Target: Acyl-CoA thioesterase from Microbacteriaceae (possibly one domain of it): MARAHVEIELRWGDQDAYGHINNVAFARYLEEARVRLFWLGTAREQTGLEGYFRSDDPAGPKMLVAAQHIEFLRVLEYSEHPITIAMWIGKLGGSSIEVHYEVIDGSTTAENGEARVVARAITTVVIVNGETMQPQRLDSEGRKIAKQWSDDPLKLGR

Starting binder, a nanobody, numbered sequentially along the chain: QVQLQESGGGLVQAGGSLRLSCAASAALSDIIFVGWYRQAPGKERAAAAAAFGDLVTIAADSVKGRFTISRDNAKNTVYLQMNSLKPEDTAVYYCAAALFENDDILYWGQGTQVTVSS

Co-folded model of the target and the binder:
């Protein structure tokens, strides 16, 4: 069981007037992490899901975001140092995948020496049949690869 | 287990509008998928529009720009707004849903007739 990691560069334009990364930007960082690790395979770490879910067939399966919850724990200030997103599957459904994340500010360390987690999130992704528009069950090969990237679920709402 | 009840069908002139309703017995927050499907006379049931959670909607090419799916969480109701109706939109329209908890089981309504006259 493993958590995948990707570094995401912050953009100067993501700041609000106080120099804090705007909360809206976090959704883009989560999406970029999913794209690099699950779809395009452009992250250094290779998950194997990118080869499975990528499809050029208009009738092929689609990956759609059905729900997303983001919990902001600490203010993230702009830095030239990239953030790190730890990403894993916290729950594997029949046709859905719960993607769990920790957003880590690598520019500094919390006073107790632990990683500075600034946000946690859960994205529910549904695999959808491109022709019927119905939820489509993840086949046995996809489930096998997904289980390699599974770990304990987050508990949001504290 | 979810019960779905469609309503809002009827007779309408070409170019007109209708809004279909799909009342669900479960809270919409428990529903991962709702879709509208239609079956014209002599044809197989085909997808028209679908919503996944409250974040994503998709529509078939034949109805893009004309049909819009929306929801009212307080009423546990999903809507299909159909504008610029054409005679070829004549069909029985069905609502289908799946729950987050058991997302590979689909529940279907009984259907509502939409007739578009020229």
């Amino acid at each position: 069981m493993a958590r995948a990691h990707v570094e995401i560069e912050l953009r100067w334009g993501d700041q609000d007037a106080y120099g804090h990364i705007n909360n809206v930007a976090f959704a883009r960082y989560l999406e970029e992490a999913r794209v690099r690790l699950f779809w395009l395979g452009t992250a250094r770490e290779q998950t194997g899901l990118e080869g499975y879910f990528r499809s050029d067939d208009p009738a092929g399966p689609k990956m759609l975001v059905a729900a997303q919850h983001i919990e902001f724990l600490r203010v993230l200030e702009y830095s030239e140092h990239p953030i790190t997103i730890a990403m894993w599957i916290g729950k594997l459904g029949g046709s859905s995948i719960e993607v769990h994340y920790e957003v880590i500010d690598g520019s500094t360390t919390a006073e107790n020496g632990e990683a500075r987690v600034v946000a946690r999130a859960i994205t529910t992704v549904v695999i959808v049949n491109g022709e019927t528009m119905q939820p489509q069950r993840l086949d046995s090969e996809g489930r096998k690869i997904a289980k390699q990237w599974s770990d304990d679920p987050l508990k949001l709402g504290r | 287990q979810v019960q779905l009840q469609e309503s809002g069908g009827g007779l309408v002139q070409a170019g007109g509008s209708l809004r279909l309703s799909c009342a669900a017995s479960a809270a919409l927050s428990d529903i991962i998928f709702v879709g509208w499907y239609r079956q014209a006379p002599g044809k197989e049931r085909a997808a028209a529009a679908a919503a996944f959670g409250d974040l994503v909607t998709i529509a078939a090419d034949s109805v893009k720009g004309r049909f819009t799916i929306s929801r009212d969480n307080a009423k546990n109701t999903v809507y299909l707004q159909m504008n610029s109706l054409k005679p070829e939109d004549t069909a029985v329209y069905y609502c289908a849903a799946a729950l987050f908890e058991n997302d590979d089981i689909l529940y279907w309504g009984q259907g509502t007739q939409v007739t578009v006259s020229s």

Everything below, structures and outcomes alike, is computed; no effect described here has been measured at the bench.

## Candidate 1: V56L

V56L, a CDR2 mutation, underperformed the starting design in silico by a wide margin. In the start, V56 rested against the target's L64, a small hydrophobic contact between two aliphatic side chains. With leucine there, the model could not place the binder with any confidence, so there are no new contacts to read. Leucine is just as greasy as valine but larger, so my inference is that the spot had little room for extra bulk. The starting design remained the incumbent.

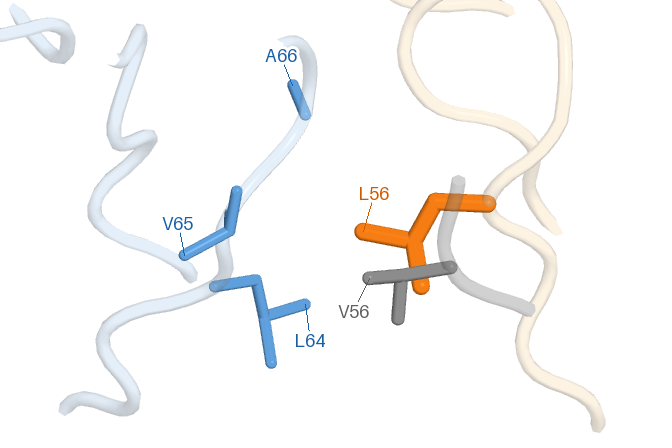
Close-up of V56L, with the old side chain in gray, the new one in orange, and target residues L64, V65 and A66 in blue. Here and below, any dashes link polar atoms that lie close in one sampled model; the description keeps to bonds found in a majority of the models.

## Candidate 2: D103L

D103L, in CDR3, was predicted to diminish binding relative to the starting design. D103 was a busy residue: its side chain hydrogen-bonded to the backbone of the target's G94, S95 and S96 and to S95 and S96 themselves, while its own backbone made a further hydrogen bond to S95. L103 gave all of that up for nonpolar contact with S95, S96, V126 and P135. Elsewhere, binder I32 gained contact with A66, A50 with M133, and D104 a hydrogen bond to S95, while F33 lost Q134 and F100 lost T124. The likely reason for the drop is that leucine cannot hydrogen-bond through its side chain, and this stretch of the target is polar. The starting design stayed the incumbent.

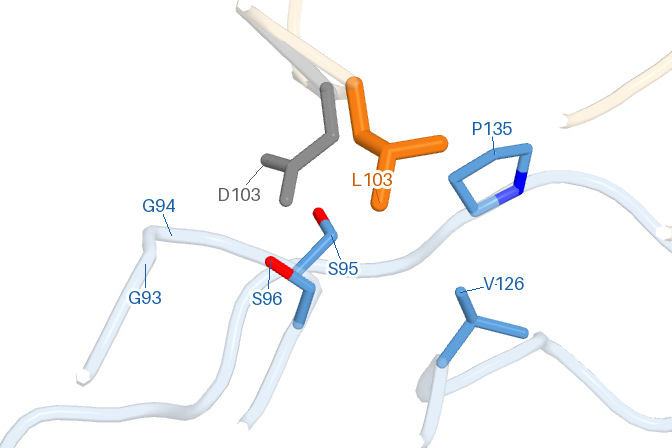
Close-up of D103L, showing the old and new side chains with target residues G93, G94, S95, S96, V126 and P135.

## Candidate 3: I32W

I32W, in CDR1, fell far short of the starting design in silico. I32 had been nestled against the target's V126, one branched aliphatic side chain against another. The tryptophan version gave no pose the model trusted, so its contacts cannot be compared. Tryptophan is much larger than isoleucine, and the plausible inference is that it did not fit where I32 had been. The incumbent was still the starting design.

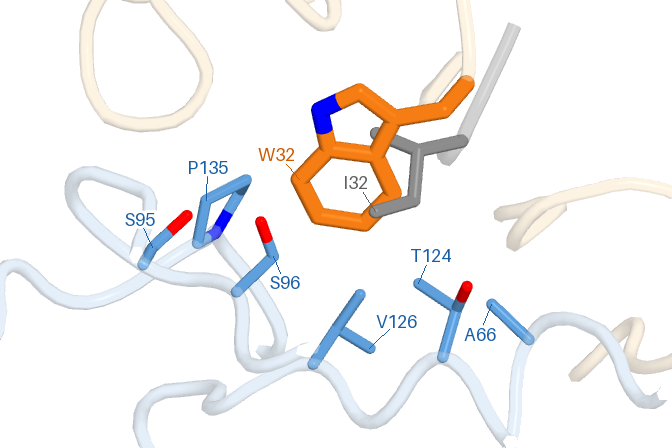
Close-up of I32W, showing the old and new side chains with target residues A66, S95, S96, T124, V126 and P135.

## Candidate 4: A98T

A98T, near the start of CDR3, underperformed the starting design in silico. A98 had only grazed the target's P135, and T98 did the same, with no other contact reported gained or lost. The contacts therefore don't explain the decline. Threonine is larger and more polar than alanine, but nothing in the model shows how that would have hurt. The starting design was kept.

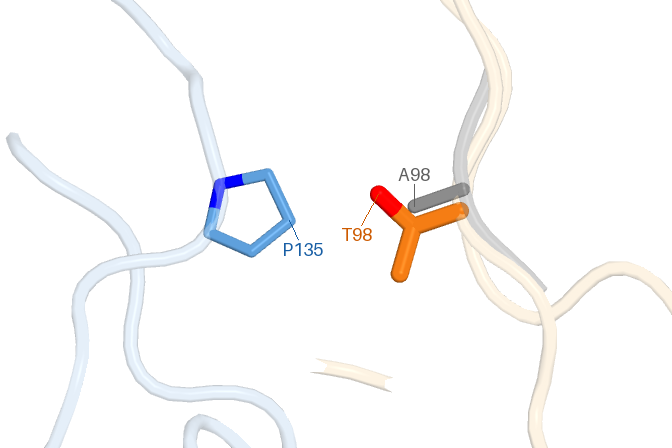
Close-up of A98T, showing the old and new side chains with target residue P135.

## Candidate 5: F100Y

F100Y, in CDR3, outperformed the starting design in silico and became the new incumbent. F100 had sat against the target's T124. Y100 spread itself more thinly, lightly touching A66, A67, K91 and T124. Two changes appeared in CDR2: F52 now reached P135, and D54 formed a backbone-to-backbone hydrogen bond with A66. Tyrosine keeps phenylalanine's aromatic ring and adds a polar hydroxyl, which may suit a patch that mixes alanines with a lysine and a threonine. That is only a partial explanation, since its own contacts were light.

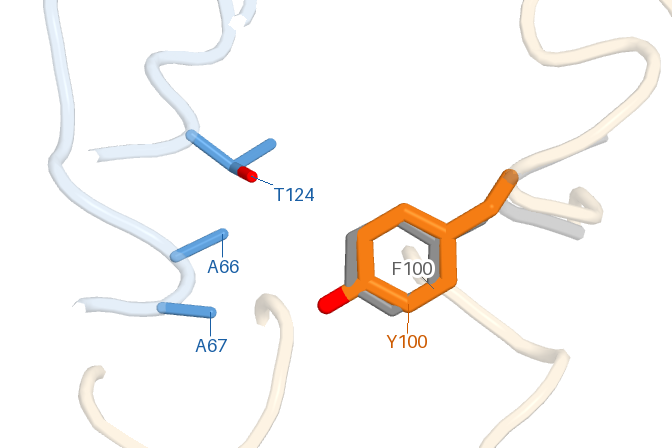
Close-up of F100Y, showing the old and new side chains with target residues A66, A67 and T124.

## Candidate 6: F33L

F33L, in CDR1, was predicted to diminish binding relative to the F100Y incumbent. F33 had covered both Q134 and P135 on the target; L33 kept P135 but lost Q134. Around it, the side-chain hydrogen bond from framework residue Y37 moved from the backbone of T132 to that of M133, L106 picked up P135, and F52 let go of it. Leucine is hydrophobic but lacks the flat aromatic ring, which probably accounts for the narrower coverage. F100Y alone remained the incumbent.

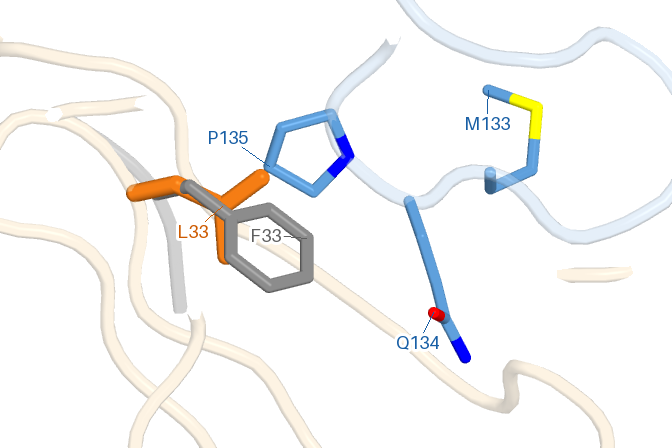
Close-up of F33L, showing the old and new side chains with target residues M133, Q134 and P135.

## Candidate 7: F33Y

F33Y, at the same CDR1 position, underperformed the incumbent by a wide margin in silico. It would have replaced the phenylalanine lying over Q134 and P135 with a ring of nearly the same shape, but the model could not settle on a reliable placement, leaving no contacts to interpret. The one chemical difference is the added hydroxyl, so I would infer that a polar group was poorly tolerated here. The incumbent did not change.

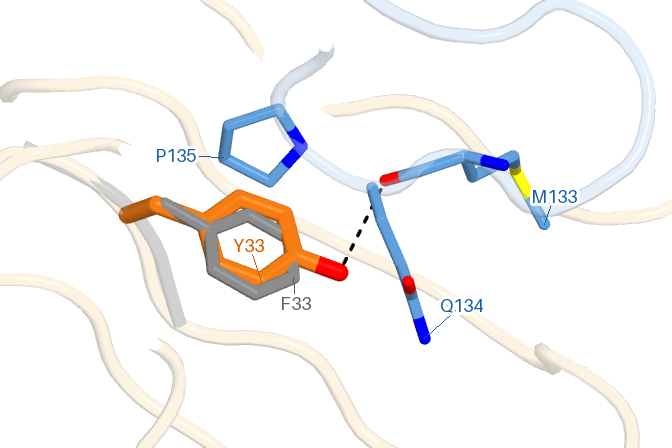
Close-up of F33Y, showing the old and new side chains with target residues M133, Q134 and P135.

## Candidate 8: D54M

D54M, in CDR2, was predicted to diminish binding severely. In the incumbent, D54 contributed a backbone-to-backbone hydrogen bond with the target's A66. M54 made no lasting contact at all, and its neighbor L55 lost its hold on V65, A66 and A67. F33 gained M133, evidently not enough to compensate. Since the lost hydrogen bond never involved the side chain, a reasonable inference is that the small, charged aspartate helped this loop keep its shape, and that long, greasy methionine did not. The incumbent was unchanged.

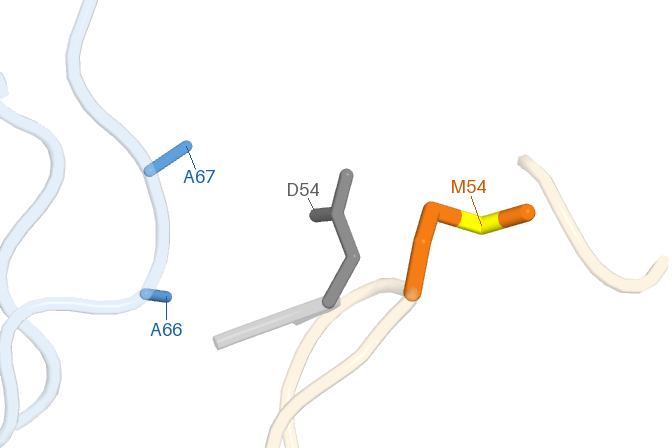
Close-up of D54M, showing the old and new side chains with target residues A66 and A67.

## Candidate 9: L106I

L106I, in CDR3, outperformed the incumbent in silico and replaced it. L106 had leaned on the target's Q134; I106 rested on P135 instead. The two side chains are the same size and equally hydrophobic, differing only in where they branch. The swap of a polar neighbor for a nonpolar one may be why the prediction improved, though a single shifted contact is thin evidence. The incumbent now carried F100Y and L106I.

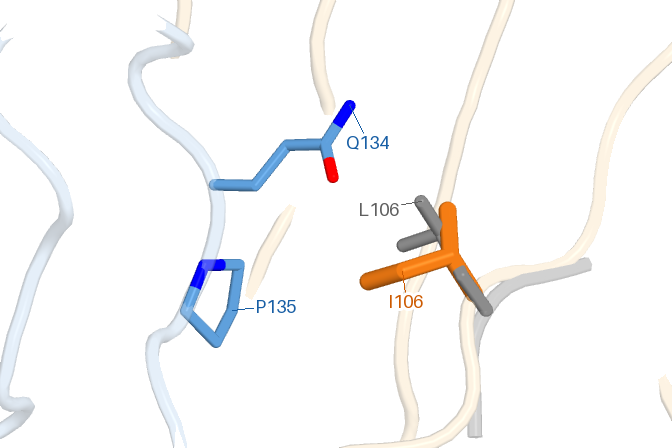
Close-up of L106I, showing the old and new side chains with target residues Q134 and P135.

## Candidate 10: Y100R

Y100R, which revisited the CDR3 position changed earlier, underperformed the incumbent in silico. Y100 had been in contact with the target's T124; R100 merely brushed S96. Losses also showed up at a distance: Y37 came away from Q134, L55 from V65, and D54 lost its backbone hydrogen bond with A66. Arginine replaces an aromatic ring with a long, flexible, positively charged chain, and the likely inference is that it could not stand in for the ring. F100Y plus L106I stayed the incumbent.

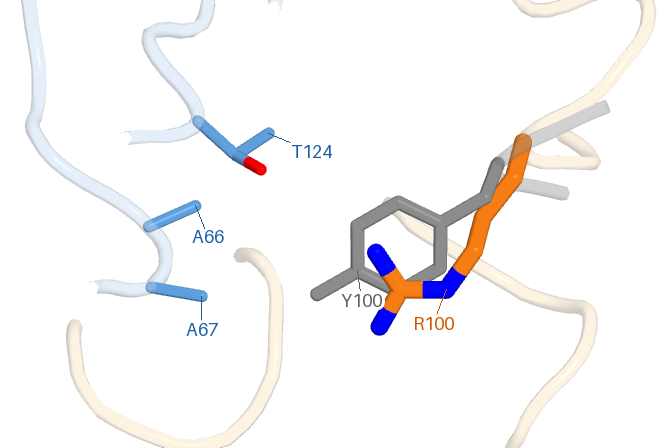
Close-up of Y100R, showing the old and new side chains with target residues A66, A67 and T124.

## Candidate 11: D54A

D54A, back in CDR2, was predicted to diminish binding, though less drastically than D54M had against its own incumbent. The backbone-to-backbone hydrogen bond with the target's A66 disappeared, leaving A54 with only a faint touch on that residue, and I106 lost P135. Alanine is small, so bulk is not the problem here. What it shares with methionine is the absence of aspartate's charge, which fits the idea that the acid helps the loop indirectly. The incumbent stood.

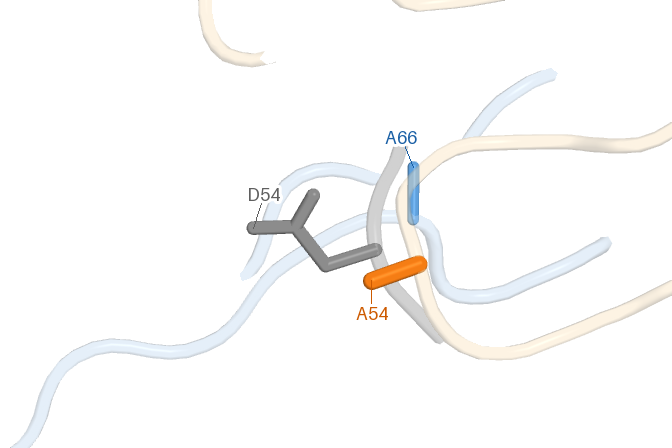
Close-up of D54A, showing the old and new side chains with target residue A66.

## Candidate 12: I32G

I32G, in CDR1, fell far below the incumbent in silico. I32 had filled space against the target's V126; G32 held no stable contact. The damage extended further: Y37 lost Q134, Y100 lost T124, and D103 lost its hydrogen bond to the backbone of G94. Glycine has no side chain to bury, so the simplest inference is that it left a gap where a hydrophobic contact had been. F100Y plus L106I was retained.

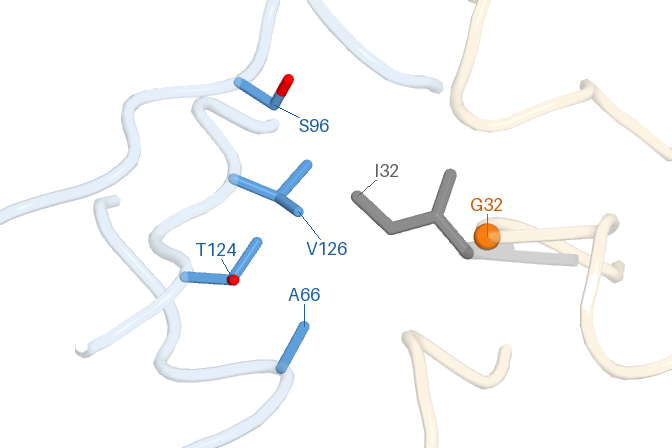
Close-up of I32G, showing the old and new side chains with target residues A66, S96, T124 and V126.

## Candidate 13: D103G

D103G, in CDR3, underperformed the incumbent in silico. The aspartate's hydrogen bonds to G94, S95 and S96 all vanished, and G103 only skimmed G94, S95 and P135. I106 also lost P135, while L55 gained a backbone-to-backbone hydrogen bond with A66. Glycine has no side chain with which to replace the lost polar contacts, which is the probable cause. The incumbent held its place.

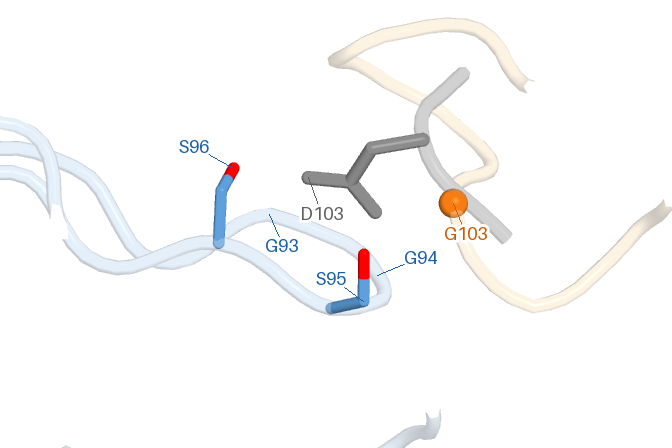
Close-up of D103G, showing the old and new side chains with target residues G93, G94, S95 and S96.

## Candidate 14: F33L

F33L, now tried alongside L106I, was predicted to diminish binding by a large margin, more than it had before. Again L33 kept the target's P135 and lost Q134, and again Y37 switched from the backbone of T132 to that of M133. This time A47 also lost M133 and F52 lost P135, while E44 gained contact with T132 and R45 a hydrogen bond from its backbone to Q134. The missing aromatic ring is still the likeliest reason; why the penalty grew is not clear from the contacts. The incumbent remained F100Y plus L106I.

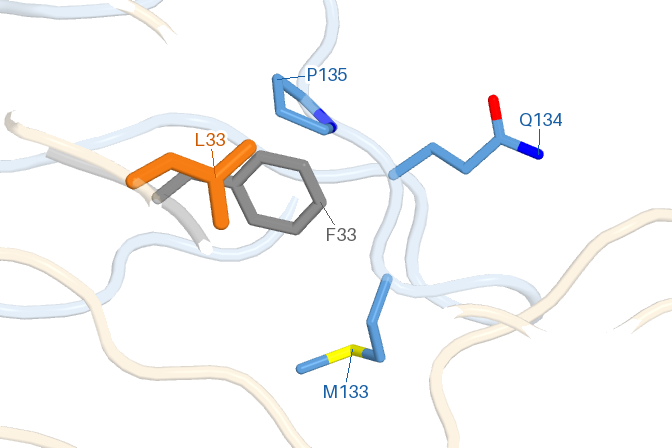
Close-up of F33L in the later incumbent, showing the old and new side chains with target residues M133, Q134 and P135.

## Candidate 15: V56T

V56T, in CDR2, outperformed the incumbent in silico and took its place. V56 had by then been touching the target's L64 and V65 only loosely. T56 sat firmly against L64, and its side chain hydrogen-bonded to the backbone of V65. There were costs: F52 lost V126 and P135, and I106 lost P135. Threonine is about the size of valine but carries a hydroxyl, so the new hydrogen bond is the probable source of the gain.

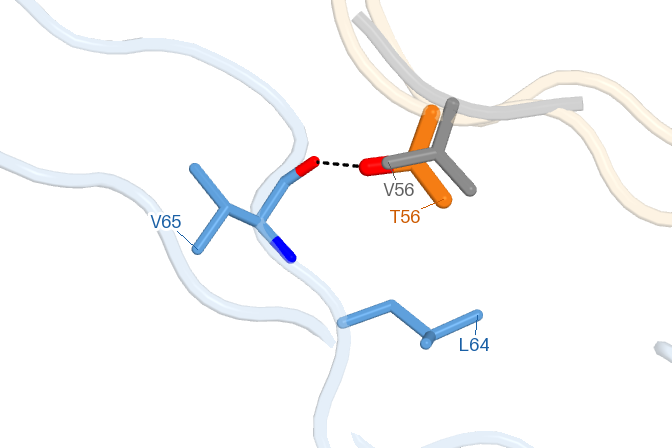
Close-up of V56T, showing the old and new side chains with target residues L64 and V65.

## Where the design ended up

The overall best was the last candidate, F100Y plus L106I plus V56T, which was predicted to be far better than the starting design, with a confidently modelled interface.

Final binder: QVQLQESGGGLVQAGGSLRLSCAASAALSDIIFVGWYRQAPGKERAAAAAAFGDLTTIAADSVKGRFTISRDNAKNTVYLQMNSLKPEDTAVYYCAAALYENDDIIYWGQGTQVTVSS

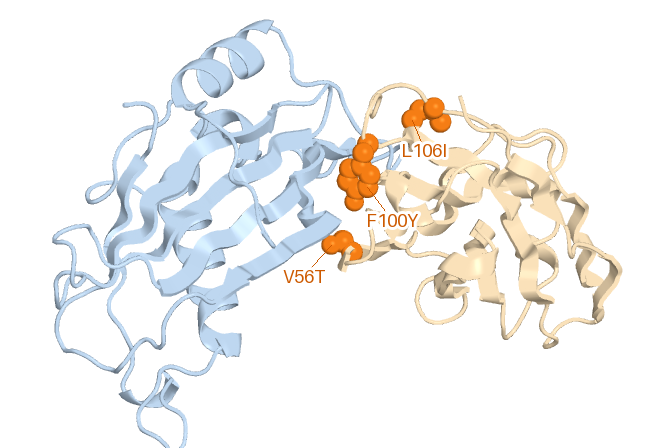
The whole final complex, with the target in pale blue, the binder in pale orange, and the side chains that differ from the start as orange spheres.

## What this target wants from a binder

The predictions favor an acid at 103, to hydrogen-bond with the target's G94, S95 and S96; both leucine and glycine lost that network and ranked lower. At 32 they favor a mid-sized aliphatic side chain against V126, since tryptophan and glycine both failed badly. At 33 they favor a plain phenylalanine over Q134 and P135: leucine lost ground twice, and tyrosine did worse than its close resemblance would suggest.

In CDR2, position 56 favors a valine-sized side chain that can also hydrogen-bond, as threonine does beside L64 and V65, and the larger leucine is best avoided. Aspartate is favored at 54, probably for its effect on the loop, since both methionine and alanine cost the backbone hydrogen bond with A66.

In CDR3, position 100 favors an aromatic, with tyrosine ahead of phenylalanine and arginine a step back. Isoleucine edged out leucine at 106, but its contact with P135 was gone in the final model, so the reason remains uncertain. Alanine is the safer choice at 98, although the contacts don't say why.